# Side-chain changes in a minibinder against a cyclic nucleotide-binding domain

The target is a cyclic nucleotide-binding domain-containing protein from Gammaproteobacteria, possibly just one domain of it. Its site spans a helix bearing both hydrophobic and charged side chains, neighbouring strands and loops, and a patch near the N-terminus.

Target sequence: MTKLLENLYMFRGLSAADLSRIEAIAELESYSSGDLIFRQNDAADAFFVIQHGTVNIELDEEGDTGGHIAVATLGTGSHFGEMGFIDNQPRSASAIAASYSDILRIGYSAMKEVLESDSELSIHVYQQLARFLCSRLRLTTLDLRYERSQNLGHL

Starting binder, which is the first lead: DIREELASLFENMEERLNYFLENEDFFRSNLGFGGDDDDDDDEGSVPERLERIYDELRRVYLKYKDDLDDDEIERIERLGRKLRKIFRQLAYPV

The predicted pose of the binder on its target:
């Protein structure tokens, strides 16, 4: 658990004492293949770290009638669901276990209590989250550039 | 020979993209960090490295667009789809 958490963007460089405080609020949940972890547009109250297994990230097709667009498959060591910790918005996609999976759940309220008690820890965690989100935004921008150039470089 | 030059460029781009796809969990976990990635001589953060491949693909298309045959156009489209898959796998919206 400690090695898994210390490799996350938001927790890199934390002391063993700080990591232990975060481990104390993490809850291990097990999922079978096909189990829903959360659905797009659900209220968000936790983020997740994959200890073992795989998770599919999916978007509903237009019309919300059971069609899905597969966006990503996440493996061991990946995290997901952290955007709502920052902006308190609903889930932007669905997360579904693609295999038997052991996943750590970290509740937003519990994590906020840990951070509120330690301003250096809080600054560190939010800075790392910001860097991670910036990288995602850059990749999303590249995807948009490609889409707008789709007819083989019509820009 | 333009056909051979294009085939070599496309093969090089595909090898680089396959490397990302084969190591997605590593690159996802290190998305915001640049520098010394294991077994990779390319410099820069993951988004910067992928942007270079995107720019190369776009540059090849624009430079040769009136001279590309149907097979070359199809291969550019496949490389583009692979590139977009990597963007989405690394920048998943959750």
């Amino acid at each position: 658990m400690t090695k898994l958490l210390e490799n996350l963007y938001m927790f890199r460089g934390l002391s063993a004492a700080d990591l232990s405080r975060i481990e104390a609020i993490a809850e291990l949940e097990s999922y079978s293949s096909g189990d829903l972890i959360f659905r797009q547009n659900d209220a968000a109250d936790a983020f997740f770290v994959i200890q073992h297994g795989t998770v599919n990230i999916e978007l509903d097709e237009e019309g919300d009638t059971g069609g899905h667009i597969a966006v990503a498959t996440l493996g061991t060591g990946s995290h997901f669901g952290e955007m709502g910790f920052i902006d308190n918005q609903p889930r932007s996609a669905s997360a579904i276990a693609a295999s038997y999976s052991d996943i750590l759940r970290i509740g937003y309220s519990a994590m906020k209590e840990v951070l509120e008690s330690d301003s250096e820890l809080s600054i560190h965690v939010y800075q790392q989250l910001a860097r991670f989100l910036c990288s995602r935004l850059r990749l999303t921008t590249l995807d948009l550039r490609y889409e707008r150039s789709q007819n083989l470089g019509h820009l | 020979d333009i056909r051979e030059e294009l085939a070599s460029l496309f093969e090089n781009m595909e090898e680089r993209l396959n490397y990302f796809l084969e190591n997605e969990d590593f690159f996802r976990s290190n998305l915001g960090f640049g520098g010394d990635d294991d077994d990779d001589d390319d410099e820069g953060s993951v988004p910067e490295r992928l942007e270079r491949i995107y720019d190369e693909l776009r540059r090849v298309y624009l430079k040769y667009k009136d001279d590309l045959d149907d097979d070359e156009i199809e291969r550019i489209e496949r490389l583009g789809r692979k590139l977009r898959k990597i963007f989405r796998q690394l920048a998943y919206p959750v």

The 94-residue binder meets the site with three helices, a loop following helix 1, and its C-terminal tail. All structures and effects described here come from computation, not experiment. Every change is made in the binder, and each round is compared with the current lead.

## Round 1: G80->I, L90->F

With G80->I and L90->F, the design is probably a far worse binder. In helix 3, isoleucine reaches target Y146 and L152, where glycine only grazed Y146. Phenylalanine, however, loses leucine's contact with target L139. The pose shifts, suggesting that the added bulk is hard to accommodate.

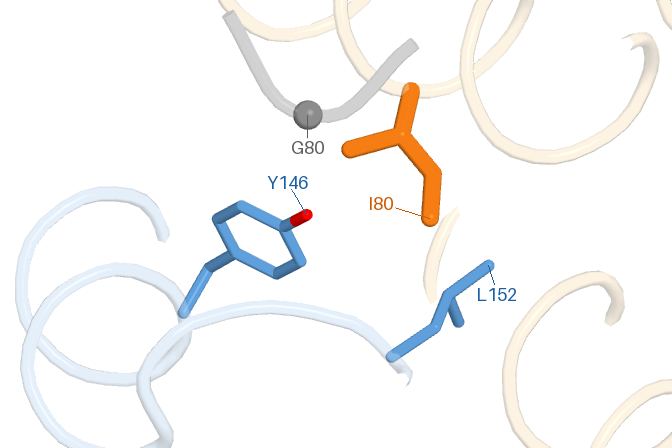
G80->I near target Y146 and L152, with the old side chain gray, the new one orange and target residues blue. Dashes in these pictures mark polar contacts in a single prediction; the discussion ignores those that don't recur across predictions.

## Round 2: R28->Q, G32->K, E51->Q

Predicted affinity following R28->Q, G32->K and E51->Q turns out far lower. In the lead, R28 in helix 1 hydrogen-bonds to target T73 and S78, the loop backbone at G32 bonds to target Y9, and E51 in helix 2 pairs with target R145. Glutamine cannot supply that salt bridge, but the variant cannot be placed reliably, so the cause remains open.

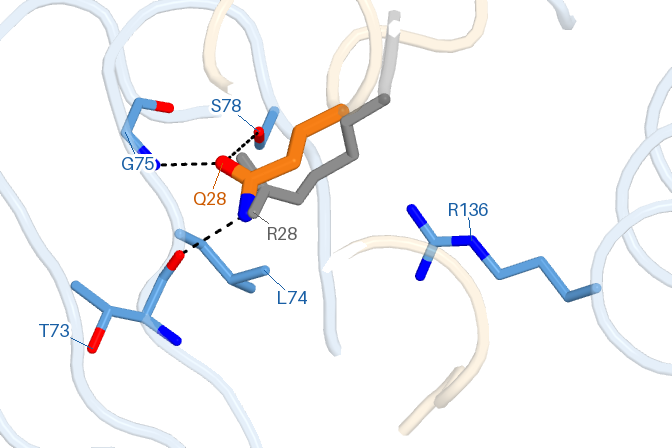
R28->Q near target T73, L74 and S78.

## Round 3: F87->T, Q89->K

Put simply, F87->T and Q89->K are expected to loosen binding. In helix 3, threonine keeps phenylalanine's contacts with target L142 and D143 and adds L139. Lysine gives up glutamine's hold on target A72 and the T73 backbone, which may contribute to the decline.

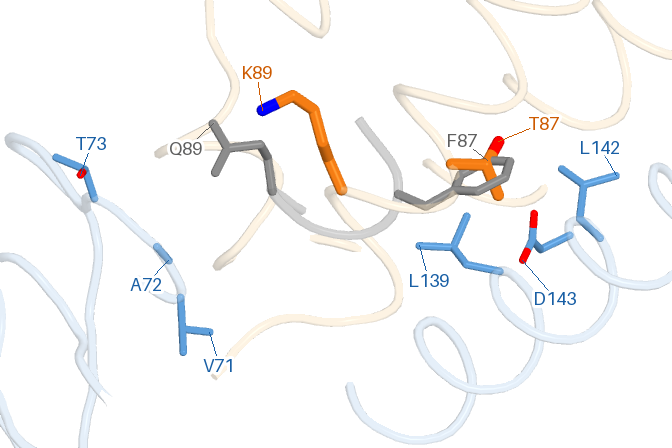
F87->T and Q89->K with target A72, T73, L139, L142 and D143.

## Round 4: R58->G, Y61->F

For R58->G and Y61->F, modelled binding goes down. Glycine loses arginine's hydrogen bond to the target L155 backbone and may also destabilize helix 2. Phenylalanine, on the same helix, trades target L152 for N151 and L155.

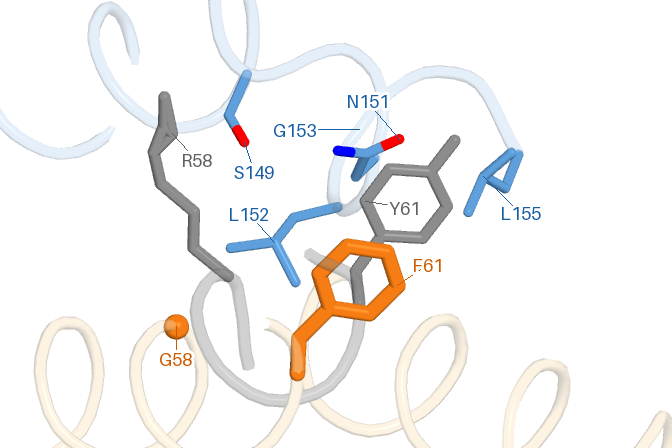
R58->G and Y61->F near target N151, L152 and L155.

## Round 5: F33->Y, R88->Q

F33->Y and R88->Q probably make a worse binder. Loop residue F33 rests against target Y9 and R12, whereas tyrosine leaves both and merely brushes Q128. In helix 3, glutamine reduces the salt bridge with target D143 to a neutral hydrogen bond. Either loss could matter.

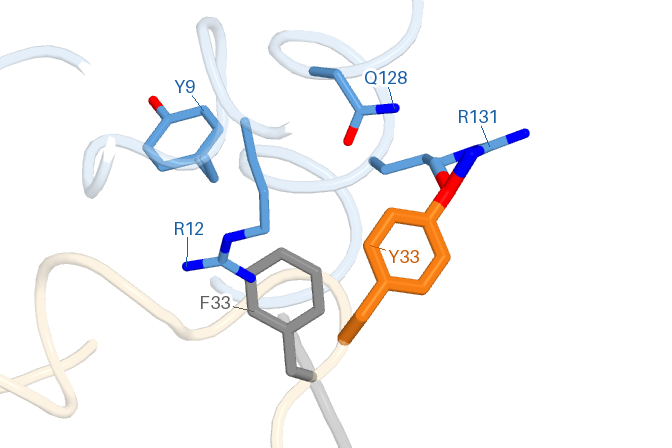
F33->Y near target Y9, R12 and Q128.

## Round 6: E77->A, R88->K

Computed affinity after E77->A and R88->K is about unchanged, and the lead stays. Position 77 in helix 3 is peripheral with either side chain. Lysine remains against target D143 without the salt bridge, so retaining a positive charge there may suffice.

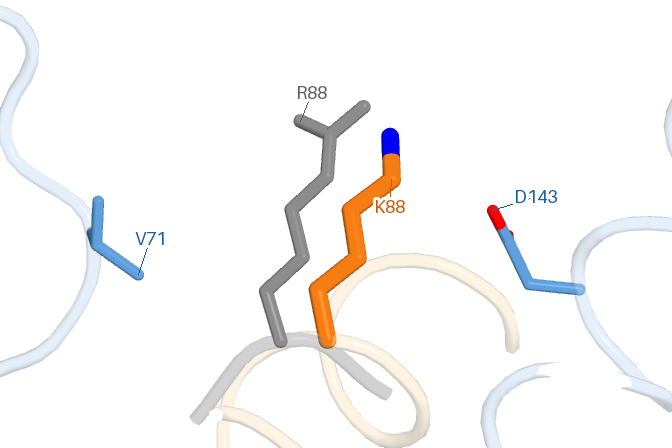
R88->K near target V71 and D143.

## Round 7: Y54->F, F87->V

In short, Y54->F and F87->V should leave the binder holding about as tightly as before. Phenylalanine in helix 2 keeps target R145 and Y146 and adds L142, while valine keeps target L142 and D143 and adds L139. Losses elsewhere, including the bond from binder R28 to target S78, may offset these gains. Neither change is kept.

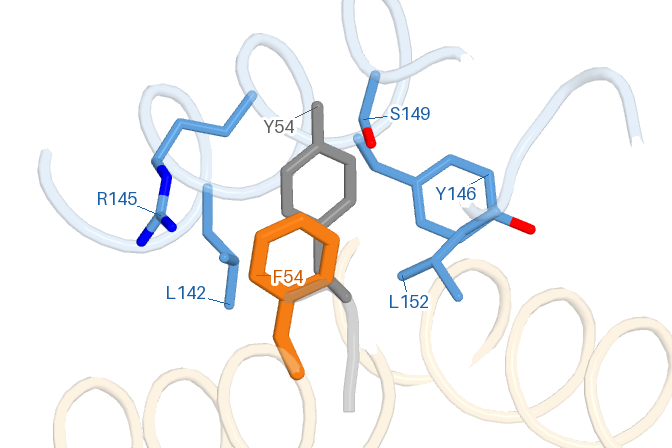
Y54->F with target L142, R145 and Y146.

## Round 8: Y54->F, R58->L

With Y54->F and R58->L, predicted binding goes up. Phenylalanine adds target L155 to its contacts with R145 and Y146. Leucine replaces arginine's backbone hydrogen bond with packing against target H154 and L155, which binder Y61 now also touches. A more hydrophobic face on helix 2 appears to suit the target's C-terminus. Round 7 hints that leucine matters, without isolating it. Both changes enter the current lead.

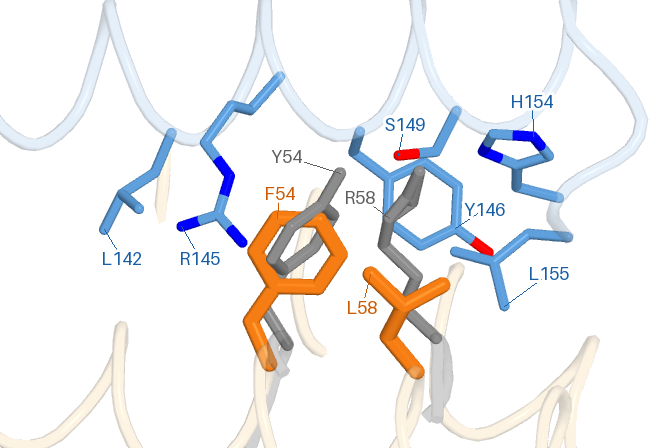
Y54->F and R58->L with target R145, Y146, H154 and L155.

## Round 9: F54->W, L62->Y

The variant with F54->W and L62->Y is probably a much worse binder. Tryptophan keeps target R145 and Y146 but loses L155, and tyrosine in helix 2 finds no lasting partner where leucine grazed target H154. Binder L58 also leaves H154. The larger rings may disrupt the newly formed packing.

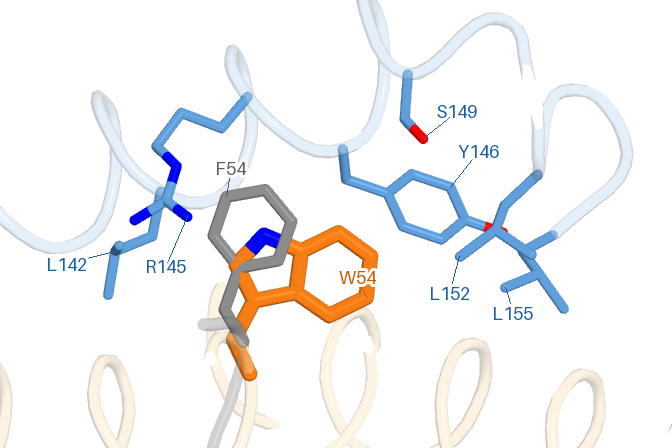
F54->W near target R145, Y146 and L155.

## Round 10: N30->Q, A91->L

Affinity following N30->Q and A91->L is predicted to be far lower. In the loop, the longer glutamine loses asparagine's hydrogen bond to target R12. In the tail, leucine touches target R136 and L139 just as alanine did, while binder L31 loses R136. Crowding is plausible, though the contacts hardly explain so large a fall.

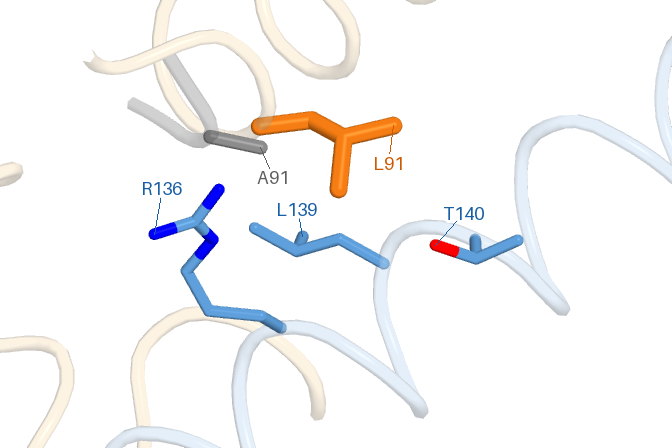
A91->L with target R136, L139 and T140.

## Round 11: G32->P, D37->S

Put simply, G32->P and D37->S are expected to tighten binding. Glycine offered a backbone hydrogen bond to target R131, whereas proline nestles against target Y9, R131, F132 and S135. Its ring plausibly suits these aromatic neighbours and stiffens the loop. Loop position 37 has no lasting contact before or after, though an indirect effect is possible. Both changes are carried forward.

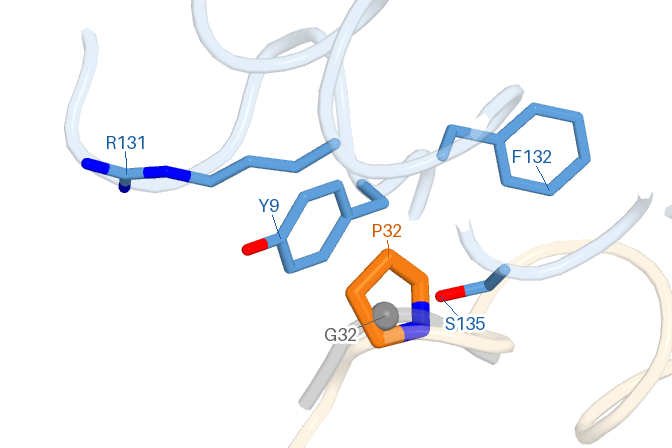
G32->P with target Y9, R131, F132 and S135.

## Round 12: E77->R, F87->V, Y92->V

For E77->R, F87->V and Y92->V, modelled binding rises. Arginine reaches target L155, where glutamate only skimmed Y146, and V87 exchanges target L142 for L139 while keeping D143. In the tail, Y92 touched target L74 and F80 and hydrogen-bonded to H79 and R136. Valine instead settles against target I57, V71 and A72, a hydrophobic strand surface that seems suited to a compact side chain. Binder S29 and N30 also gain bonds to the target backbone. The credit cannot be divided, and all three changes join the current lead.

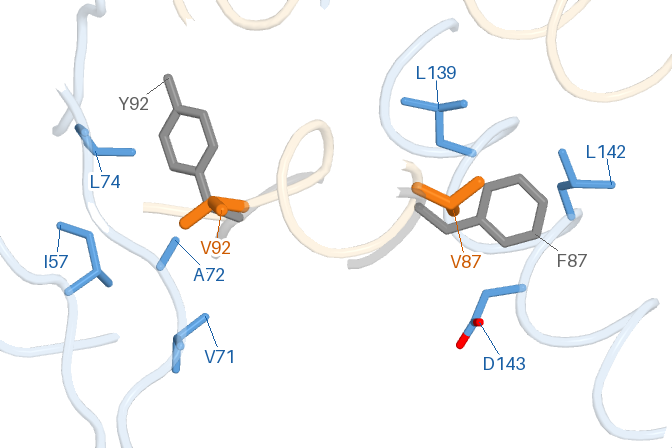
Y92->V and F87->V with target I57, V71, A72, L139 and D143.

## Round 13: L50->H, L62->A, I76->T

L50->H, L62->A and I76->T probably yield a far worse binder. In the lead, L62 lies against target N151, while L50 in helix 2 and I76 in helix 3 make only glancing contacts. The model finds no dependable placement for the variant. Replacing three large hydrophobic residues may weaken the binder's own fold.

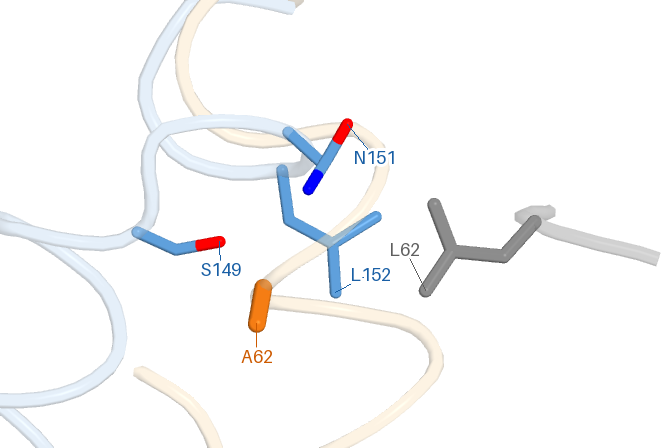
L62->A near target S149, N151 and L152, with the variant laid onto the earlier design's pose.

## Round 14: P32->H, L62->T, R84->K

Computed affinity after P32->H, L62->T and R84->K turns out far lower. Histidine gains a hydrogen bond to target Q128 but loses proline's contacts with F132 and S135. Threonine scarcely reaches target N151. In helix 3, R84 forms salt bridges with both target D143 and E147, whereas lysine, lacking the broad guanidinium group, keeps only E147.

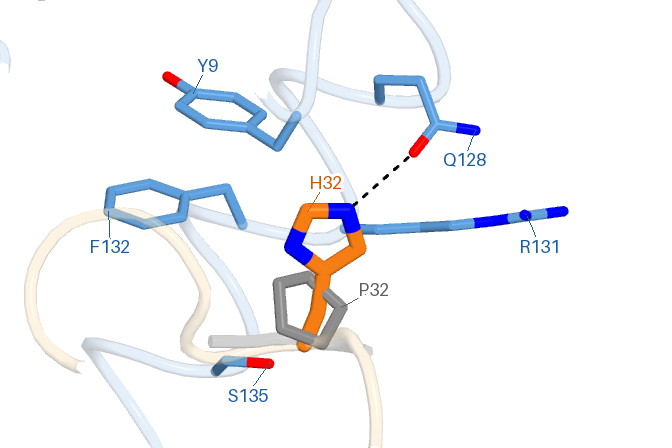
P32->H near target Y9, Q128, F132 and S135.

## Round 15: S29->Q, G80->L, V94->D

In short, S29->Q, G80->L and V94->D should greatly weaken binding. In helix 1, glutamine loses serine's hydrogen bonds to target Y9, G77 and H79. Leucine reaches target Y146 and L155, again adding bulk at position 80. The terminal aspartate gains hydrogen bonds but abandons target F38 and I57 and sits near the like charge of E82, probably a poor exchange.

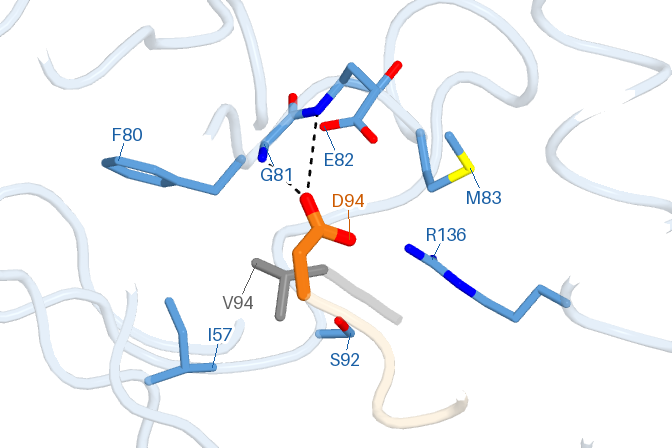
V94->D near target I57, F80, G81 and E82.

## Round 16: L31->M, D55->M, R88->M

With L31->M, D55->M and R88->M, predicted binding goes down. In the loop, M31 keeps target F132, R136 and L139 but loses S135. The other methionines remove salt bridges, from helix 2 to target R145 and from helix 3 to target D143. Uncharged side chains seem ill matched to these partners.

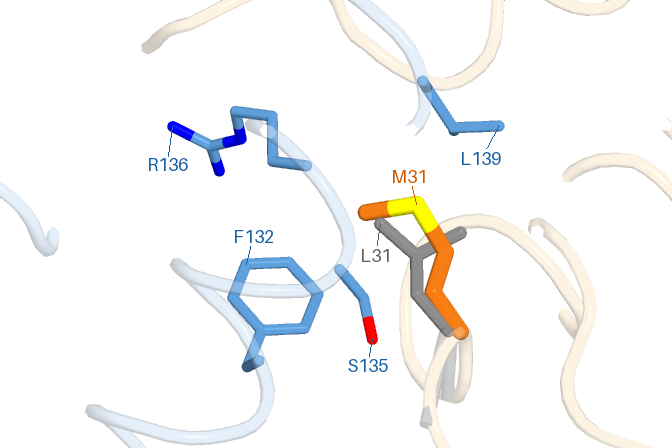
L31->M with target F132, S135, R136 and L139.

## Round 17: D25->Y, N30->H, R84->K

D25->Y, N30->H and R84->K probably give a worse binder. In helix 1, tyrosine lies against target L74 and G75 but forfeits aspartate's hydrogen bonds to G75 and S78. Histidine keeps the bond to the target N7 backbone and loses that to Y9. Lysine again misses target D143. The thinner polar network may explain the decline.

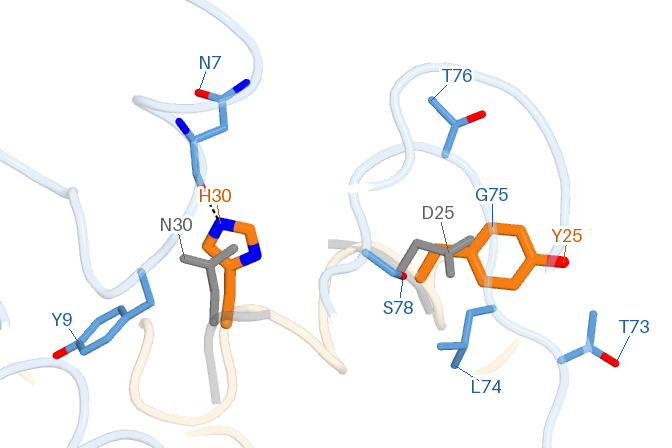
D25->Y and N30->H near target N7, Y9, G75 and S78.

## What the target wants from a binder

The best design is that of round 12, carrying G32->P, D37->S, Y54->F, R58->L, E77->R, F87->V and Y92->V. Its interface is modelled with confidence, and it is predicted to bind far better than the start.

Final binder: DIREELASLFENMEERLNYFLENEDFFRSNLPFGGDSDDDDDEGSVPERLERIFDELLRVYLKYKDDLDDDEIERIRRLGRKLRKIVRQLAVPV

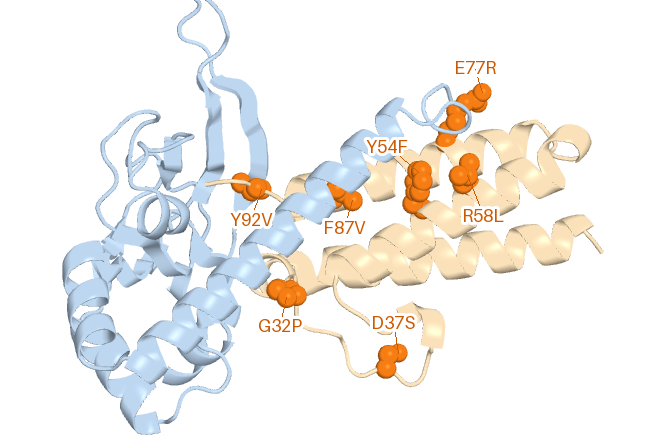
The final complex, with the target pale blue, the binder pale orange and side chains that differ from the start as orange spheres.

Because changes always came in groups, preferences at single positions are inferences. The predictions favor hydrophobic side chains of modest size in three places: binder L31, P32 and F33 around target Y9 and F132; binder F54, L58, Y61 and L62 along the target's C-terminal stretch; and binder V92 and V94 against target F38, I57, V71 and F80.

They also favor complementary charges along the target helix, with binder E51 and D55 facing target R145, binder R84 spanning target D143 and E147, and a positive residue at binder position 88. Short polar side chains at binder positions 25, 29 and 30 supply hydrogen bonds, largely to the target backbone.

The predictions argue against extra bulk at binder positions 54, 80, 90 and 91, an acidic side chain at 94, neutralizing the charged pairs, and stripping hydrophobic residues from the binder's helices.